# Designing a nanobody against a PIN domain nuclease

The target was the PIN domain nuclease of a toxin-antitoxin system from the FCB group.

Target sequence: MNILLDTHILIWSIVDPDQIPKPILNKIEDSGNKVYVSYITLWEIALKQSIGKLDLKGFDIKDLPDFCIQQGFEFISLESSDSLGISNLPSKENHRDPFDRMLIVQAKNRDYFFASVDEKMDQYRADGLKLLNS

Starting nanobody, numbered sequentially along the chain: QVQLVESGGALVQPGGSLRLSCAASGFIFRIGQVRWYRQAPGKEREWVAGMYGTRGSTSYEDSVKGRFTISRDDARNTVYLQMNSLKPEDTAVYYCNVFIRRQYWGQGTQVTVSS

The predicted pose of the binder on its target:
Amino acid sequence: MNILLDTHILIWSIVDPDQIPKPILNKIEDSGNKVYVSYITLWEIALKQSIGKLDLKGFDIKDLPDFCIQQGFEFISLESSDSLGISNLPSKENHRDPFDRMLIVQAKNRDYFFASVDEKMDQYRADGLKLLNS
Amino acid sequence: QVQLVESGGALVQPGGSLRLSCAASGFIFRIGQVRWYRQAPGKEREWVAGMYGTRGSTSYEDSVKGRFTISRDDARNTVYLQMNSLKPEDTAVYYCNVFIRRQYWGQGTQVTVSS
Repeated sequence: MNILLDTHILIWSIVDPDQIPKPILNKIEDSGNKVYVSYITLWEIALKQSIGKLDLKGFDIKDLPDFCIQQGFEFISLESSDSLGISNLPSKENHRDPFDRMLIVQAKNRDYFFASVDEKMDQYRADGLKLLNS
Repeated sequence: QVQLVESGGALVQPGGSLRLSCAASGFIFRIGQVRWYRQAPGKEREWVAGMYGTRGSTSYEDSVKGRFTISRDDARNTVYLQMNSLKPEDTAVYYCNVFIRRQYWGQGTQVTVSS
């Protein structure tokens, strides 16, 4: 299967892999699966660190691309269909995070499973999101 | 191939000290997040200490804070665990670990604290 990681899963793989739920971890570990990281996730991490909202416990974000490569994670870039596709993603009263919503569009556009622990993601199944959750 | 080899385990008296070593290979050590775990007989493996990042941020399980110190030598691709003021409850097999798409474990080194 093809799996797109949410930002929290990538952060946990850096600072605390024990936080990754076993069902998600098992799918990441399976060599038959392809694991993807969006450049939107890298942007979110860089932004949140720059405004003091993210502590990577001394991990240097300049090492983040090499870290992902070492994990065997593949990158996805932003296409125009990703950027514009958010206009077709229905608004959710209790979920407005623009980074998560961009990742959801990217997963839908590629028919990838989205790996997330956020229970609010379940409401996007009605919009065609395939979820890899606990 | 990722390989982790622990050494330095021994029998020591309560209040004693040991330094454990974890020799690492098969990955870019500078960006690998090597951690120490331990497993006492009949118990689940538990996290002990971690060194996160290239600048040496450290974190410790509460029962070892102030007694154990994790450090690294990038030139030797080795992570250390300095254990001071050892107690009988520190008796365990100590493992080092790294996450590279999956958890990798060394074979473990036995630490026994007994009079």

All structures and binding effects described here were computed, not measured.

## 1. R35H

The starting nanobody was the first template, meaning the best design so far. Its CDR1 residue R35 rested against target P17. R35H was predicted to weaken binding sharply and was dropped. No reliable pose emerged to explain why, though histidine may have lacked the necessary reach or charge.

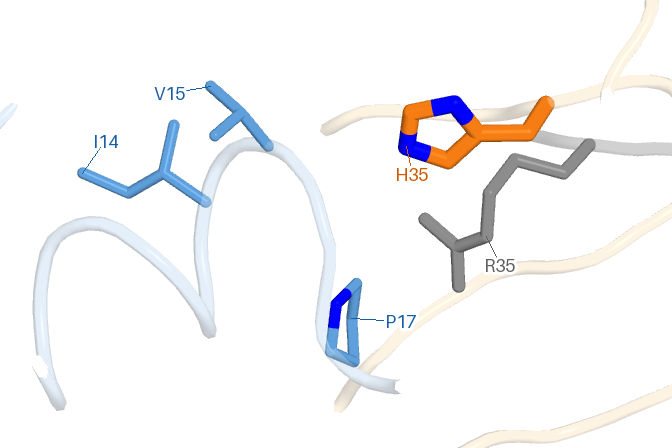
R35H near target I14, V15 and P17, with the old side chain gray, the new one orange and target residues blue. These views use one predicted model apiece and draw its polar contacts as dashes; a bond that most other predictions lack is treated as absent in the text.

## 2. F27Y, S57Y, R101G

Binder F27 (CDR1) grazed target Q70, and S57 (CDR2) hydrogen-bonded to the target backbone at K57 and G58. R101 (CDR3) bonded to target I28, N33 and Q71. In the prediction, this mutant looked like a long step backward, and the template stayed. The complex could not be modelled with confidence. Losing the arginine was a plausible cause, but that change was not isolated.

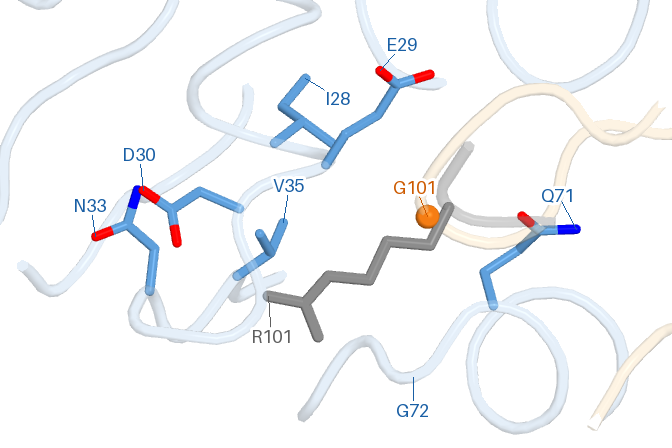
R101G with target I28, N33 and Q71.

## 3. I28D, F99Y, R101G

Binder I28 (CDR1) touched target Q70, F99 (CDR3) lay against target S13, P17 and L25, and R101 reached the target backbone. With the template as the baseline, these changes greatly lowered predicted affinity and were discarded. No dependable pose was found. Suspicion again fell on R101G, without clearing its companions.

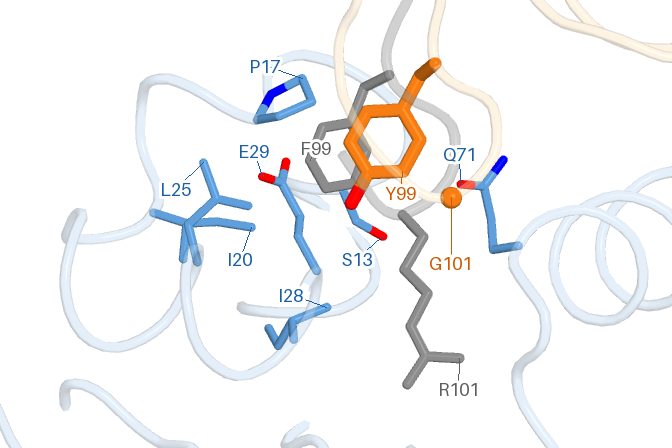
F99Y and R101G among target S13, P17, L25, I28 and Q71.

## 4. G32L, Y52L, F99W

Binder G32 (CDR1) hardly reached target Q70. Y52 (CDR2) contacted target V15 and K57, bonding to the V15 backbone, and F99 covered target S13, P17 and L25. The changes yielded a binder predicted to grip more firmly, which became the template.

L32 now met target F67, while L52 lost the hydrogen bond but added target F59. W99 extended its packing to target I28, E29 and Q71 and hydrogen-bonded to E29. Broader hydrophobic coverage probably helped, though no single change could be credited. Elsewhere, binder Q33 gained a bond to target V15, and R35 replaced Q103 as the partner of target D18.

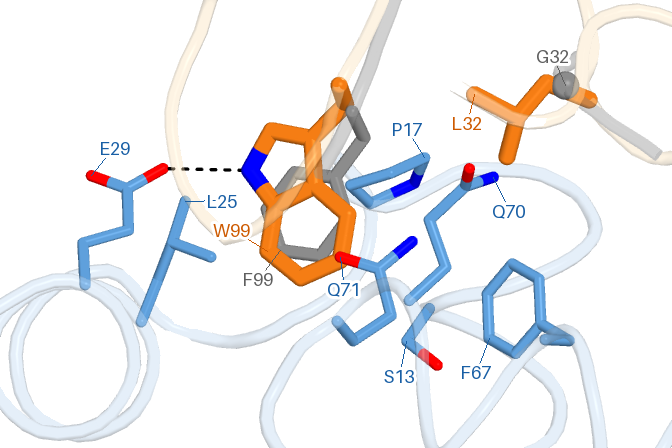
F99W and G32L with target P17, L25, E29, F67 and Q71.

## 5. I28T, T54S, Q103H

Binder I28 lay against target D66 and Q70, T54 (CDR2) had no stable contact, and Q103 (CDR3) skimmed target D18 and E29. The computed effect on binding was an improvement, and all three changes were carried forward. T28 gave up the packing but kept its backbone bond to Q70, S54 stayed unengaged, and H103 hydrogen-bonded to D18. That new bond may have contributed.

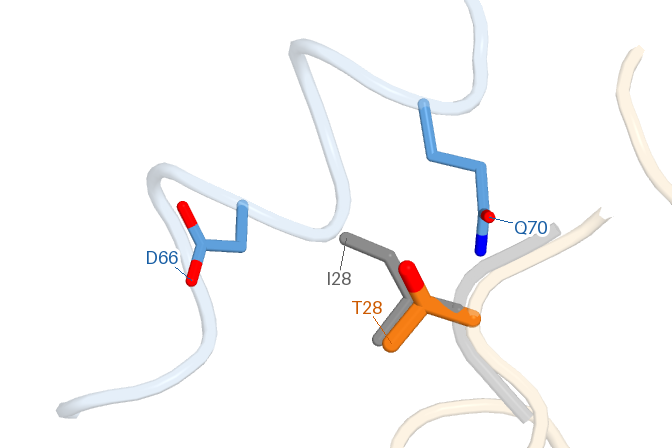
I28T beside target D66 and Q70.

## 6. F27K

Binder F27 only brushed target Q70. Changing it to lysine worsened predicted binding, so phenylalanine stayed. K27 found no lasting partner and the pose shifted. The backbone bond to Q70 passed from binder T28 to R30, while R30 and I31 lost contacts with target D63. The aromatic ring may have supported the shape of CDR1.

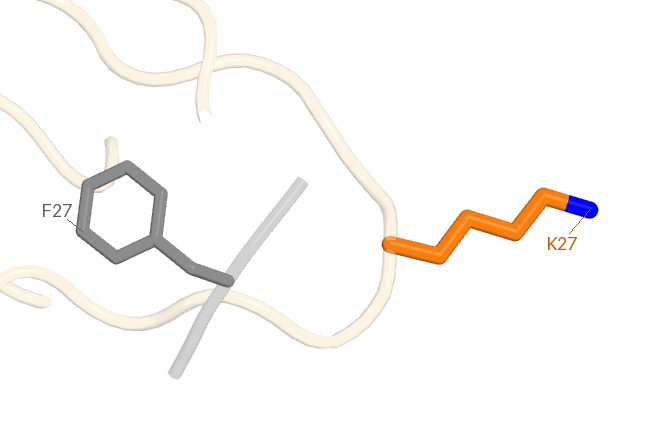
F27K, with the old binder laid onto the new pose and no target residue close enough to draw.

## 7. L52K, R55F, S57T

In CDR2, L52 packed against target K57 and F59, R55 grazed target G58 and D60, and S57 bonded to the target's K57 backbone. This mutant looked like a step backward in the model and was set aside. K52 bonded to that backbone but lost F59, F55 settled on G58 and D60, and T57 made only glancing contact. The lost packing and serine bonds possibly outweighed the gains.

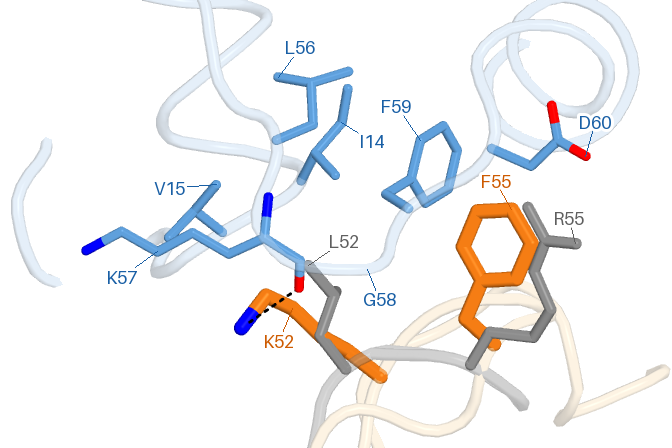
L52K and R55F along target K57, G58, F59 and D60.

## 8. L32D

Binder L32 sat against target F67. Relative to the template, L32D lowered predicted affinity and was not kept. D32 merely brushed target Q70, and the pose moved. Binder R35 gained bonds to the target backbone at S13, I14 and V15, but CDR1 lost contacts with target D63 and Q70. A carboxylate was probably a poor partner for the nonpolar F67 ring.

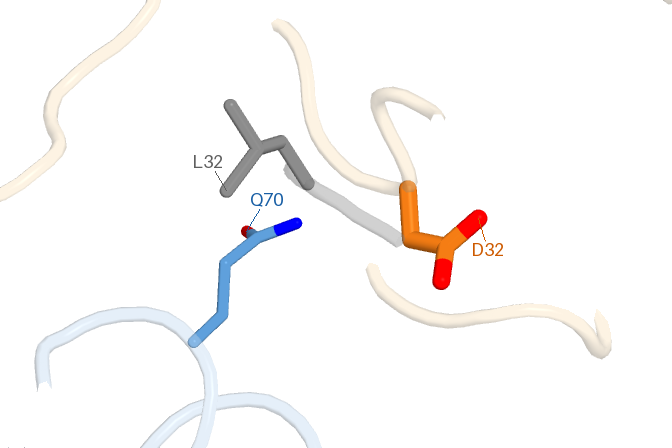
L32D near target Q70, with the old binder laid onto the new pose.

## 9. Q33M, R55N, W99M

Binder Q33 (CDR1) bonded to the target's V15 backbone, R55 skimmed target G58 and D60, and W99 covered the patch around target P17 and L25. The resulting binder was predicted to grip far less firmly, and the template stood. M33 lost the bond, N55 rested on G58, and M99 packed against L25 alone. Giving up the broad indole ring likely hurt, as may the loss of glutamine's amide.

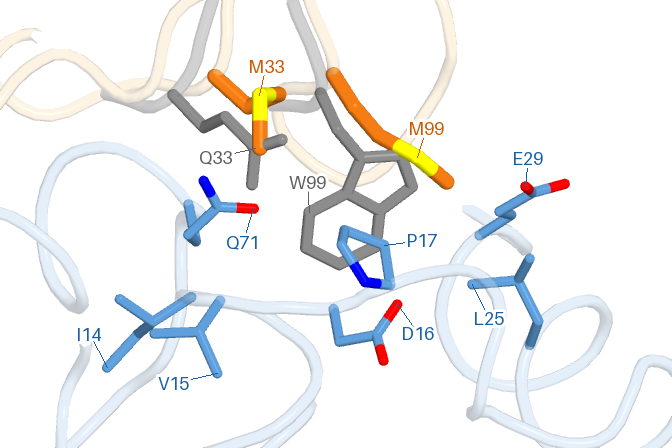
W99M and Q33M with target V15, P17, L25 and Q71.

## 10. I31P

Binder I31 (CDR1) touched target D63, D66 and F67. Judged against the template, I31P improved predicted binding and was adopted. P31 packed against target D66 and Q70. New hydrogen bonds joined binder Q33, R35 and S54 to target I14, V15 and D63, respectively, although R30 lost its salt bridge to D63 and W99 lost target E29. Proline restricts the backbone and may have held CDR1 in a favorable shape.

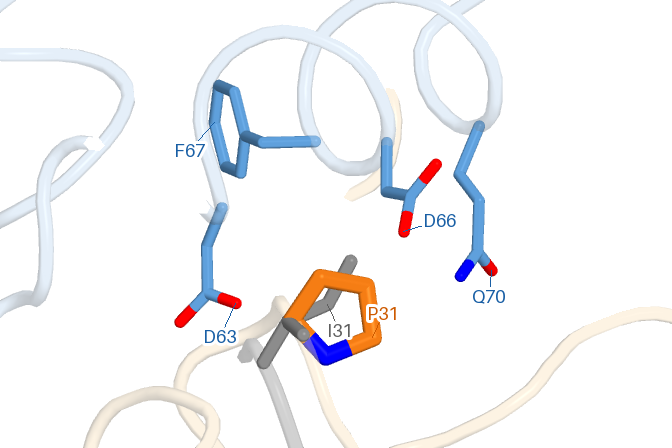
I31P facing target D63, D66, F67 and Q70.

## 11. R35L, S54L, R101Q

Binder R35 bonded to the target backbone at V15, R101 did so at I28 and N33, and S54 bonded to target D63. Together, the changes severely worsened predicted binding and were dropped. All those bonds vanished. L35 touched target P17, L54 touched target D66, and Q101 held only target Q71. Leucine's side chain cannot hydrogen-bond, and glutamine was probably too short to replace arginine.

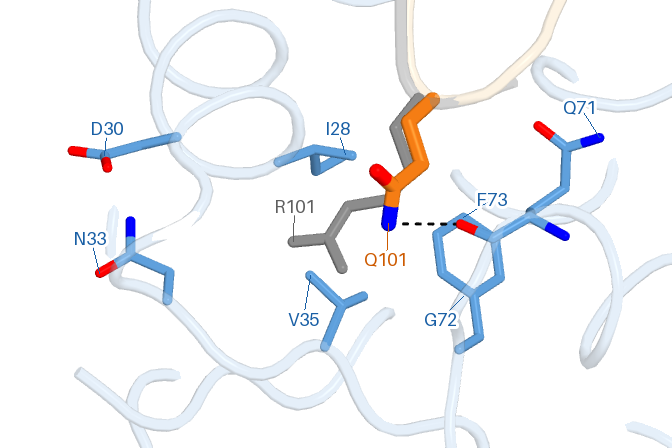
R101Q with target I28, N33, Q71 and F73.

## 12. T28R, L52F, R55P

Binder T28 bonded to target Q70, L52 lay on target K57 and F59, and R55 by now formed a salt bridge with target D60. The mutant looked like a setback for predicted binding, leaving the template unchanged. R28 gained a salt bridge to target D66 and F52 packed more widely, but P55 lost D60. Binder Q33 and R35 also lost their bonds to the target backbone, perhaps displaced by the larger ring.

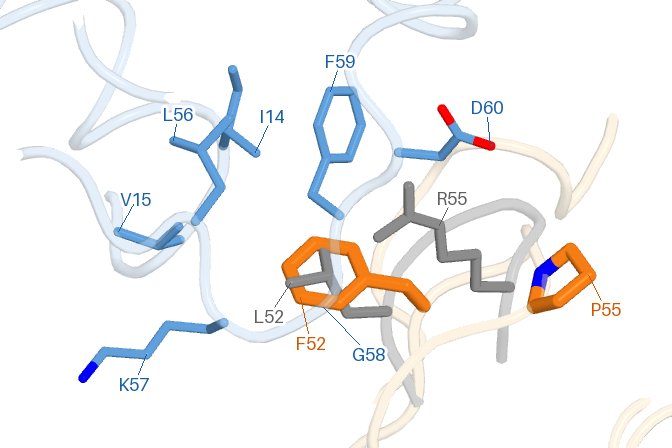
L52F and R55P near target I14, V15, K57, F59 and D60.

## 13. S54R

Binder S54 hydrogen-bonded to target D63 through both backbone and side chain. Against the template, S54R lowered computed affinity steeply, so serine stayed. R54 kept the backbone bond and formed salt bridges with target D63 and D66, while binder L52 lost target K57 and W99 lost target F73. These contacts did not explain so large a drop.

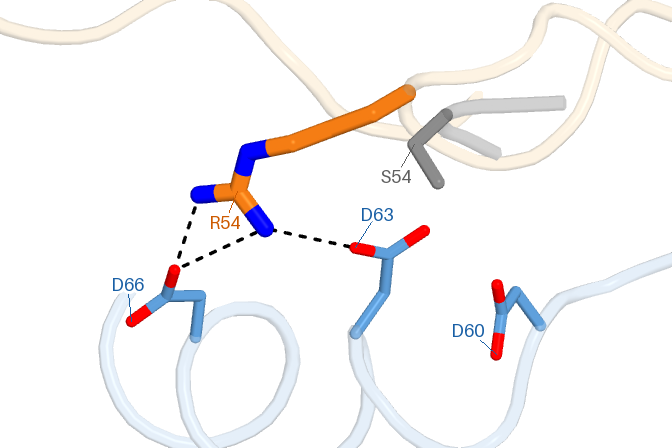
S54R beside target D60, D63 and D66.

## 14. L32Y, R101F, H103I

Binder L32 contacted target F67, R101 bonded to the target backbone at I28 and N33, and H103 bonded to target D18. The changes yielded a binder expected to hold much more weakly, and none was kept. No trustworthy pose emerged. Removing two hydrogen-bonding side chains from CDR3 was a possible cause, as was crowding by Y32.

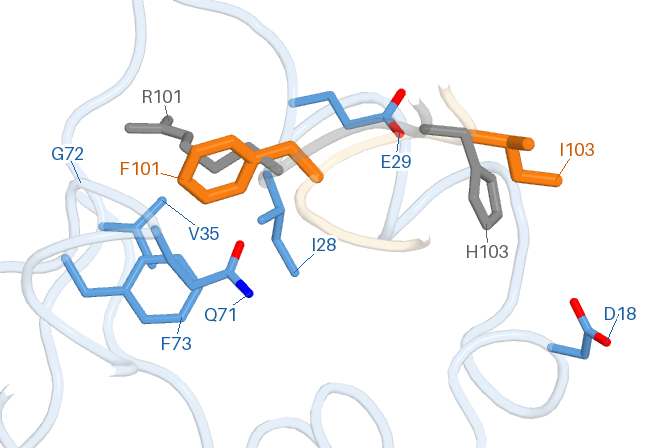
R101F and H103I with target D18, I28, Q71 and F73.

## 15. F27S, T28S, G53S

Binder F27 grazed target Q70, T28 bonded to it, and G53 (CDR2) lightly touched target F59 and D63. The effect on predicted binding was a reduction, and the template was retained. S53 packed against target F59 and D60 and bonded to D60 and D63, but S27 and S28 had no stable contacts. Binder P31 also lost target D66, and Q33 lost target V15. Disturbing CDR1 may have cost more than CDR2 gained.

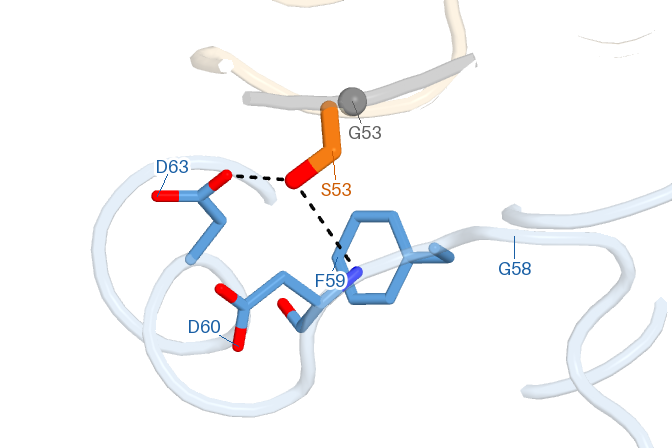
G53S among target G58, F59, D60 and D63.

## The best design and what the predictions favored

Mutant 10 was the best overall, with far better predicted binding than the start and a confidently modelled interface. It carried I28T, I31P, G32L, Y52L, T54S, F99W and Q103H.

Final sequence: QVQLVESGGALVQPGGSLRLSCAASGFTFRPLQVRWYRQAPGKEREWVAGMLGSRGSTSYEDSVKGRFTISRDDARNTVYLQMNSLKPEDTAVYYCNVWIRRHYWGQGTQVTVSS

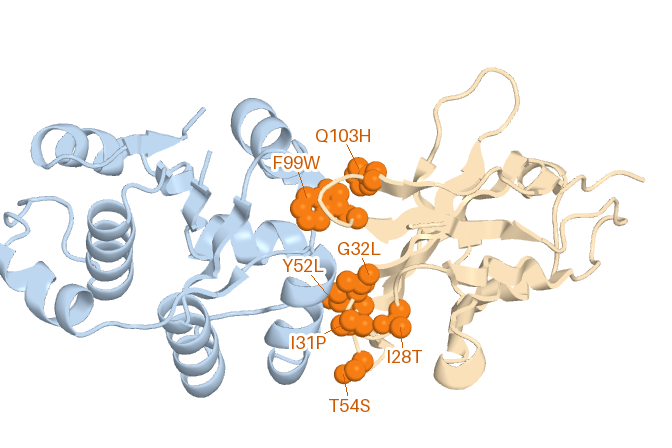
The final complex, with the target pale blue, the binder pale orange and side chains that differ from the start as orange spheres.

In CDR3, the predictions favored a large aromatic, W99, on the patch around target P17, L25 and I28. They also favored a long hydrogen-bond donor, R101, reaching the target backbone at I28 and N33, and a polar H103 beside target D18. These preferences came from combined changes, so their individual weights remained uncertain.

In CDR1, the favored residues were a rigid P31 against target D66 and Q70, a nonpolar L32 on target F67, and T28 bonding to Q70. Q33 and R35 supplied donors for the target backbone around V15. In CDR2, the best design placed a medium-sized hydrophobic L52 on target K57 and F59, a small polar S54 at target D63, and a positive R55 at target D60.

Single changes argued against lysine at binder position 27, aspartate at 32, histidine at 35 and arginine at 54. Every mutant that replaced R101 was also predicted to bind far worse. New salt bridges or wider packing did not guarantee a gain, and the predictions favored keeping both the hydrophobic contacts and the hydrogen bonds to the target's backbone.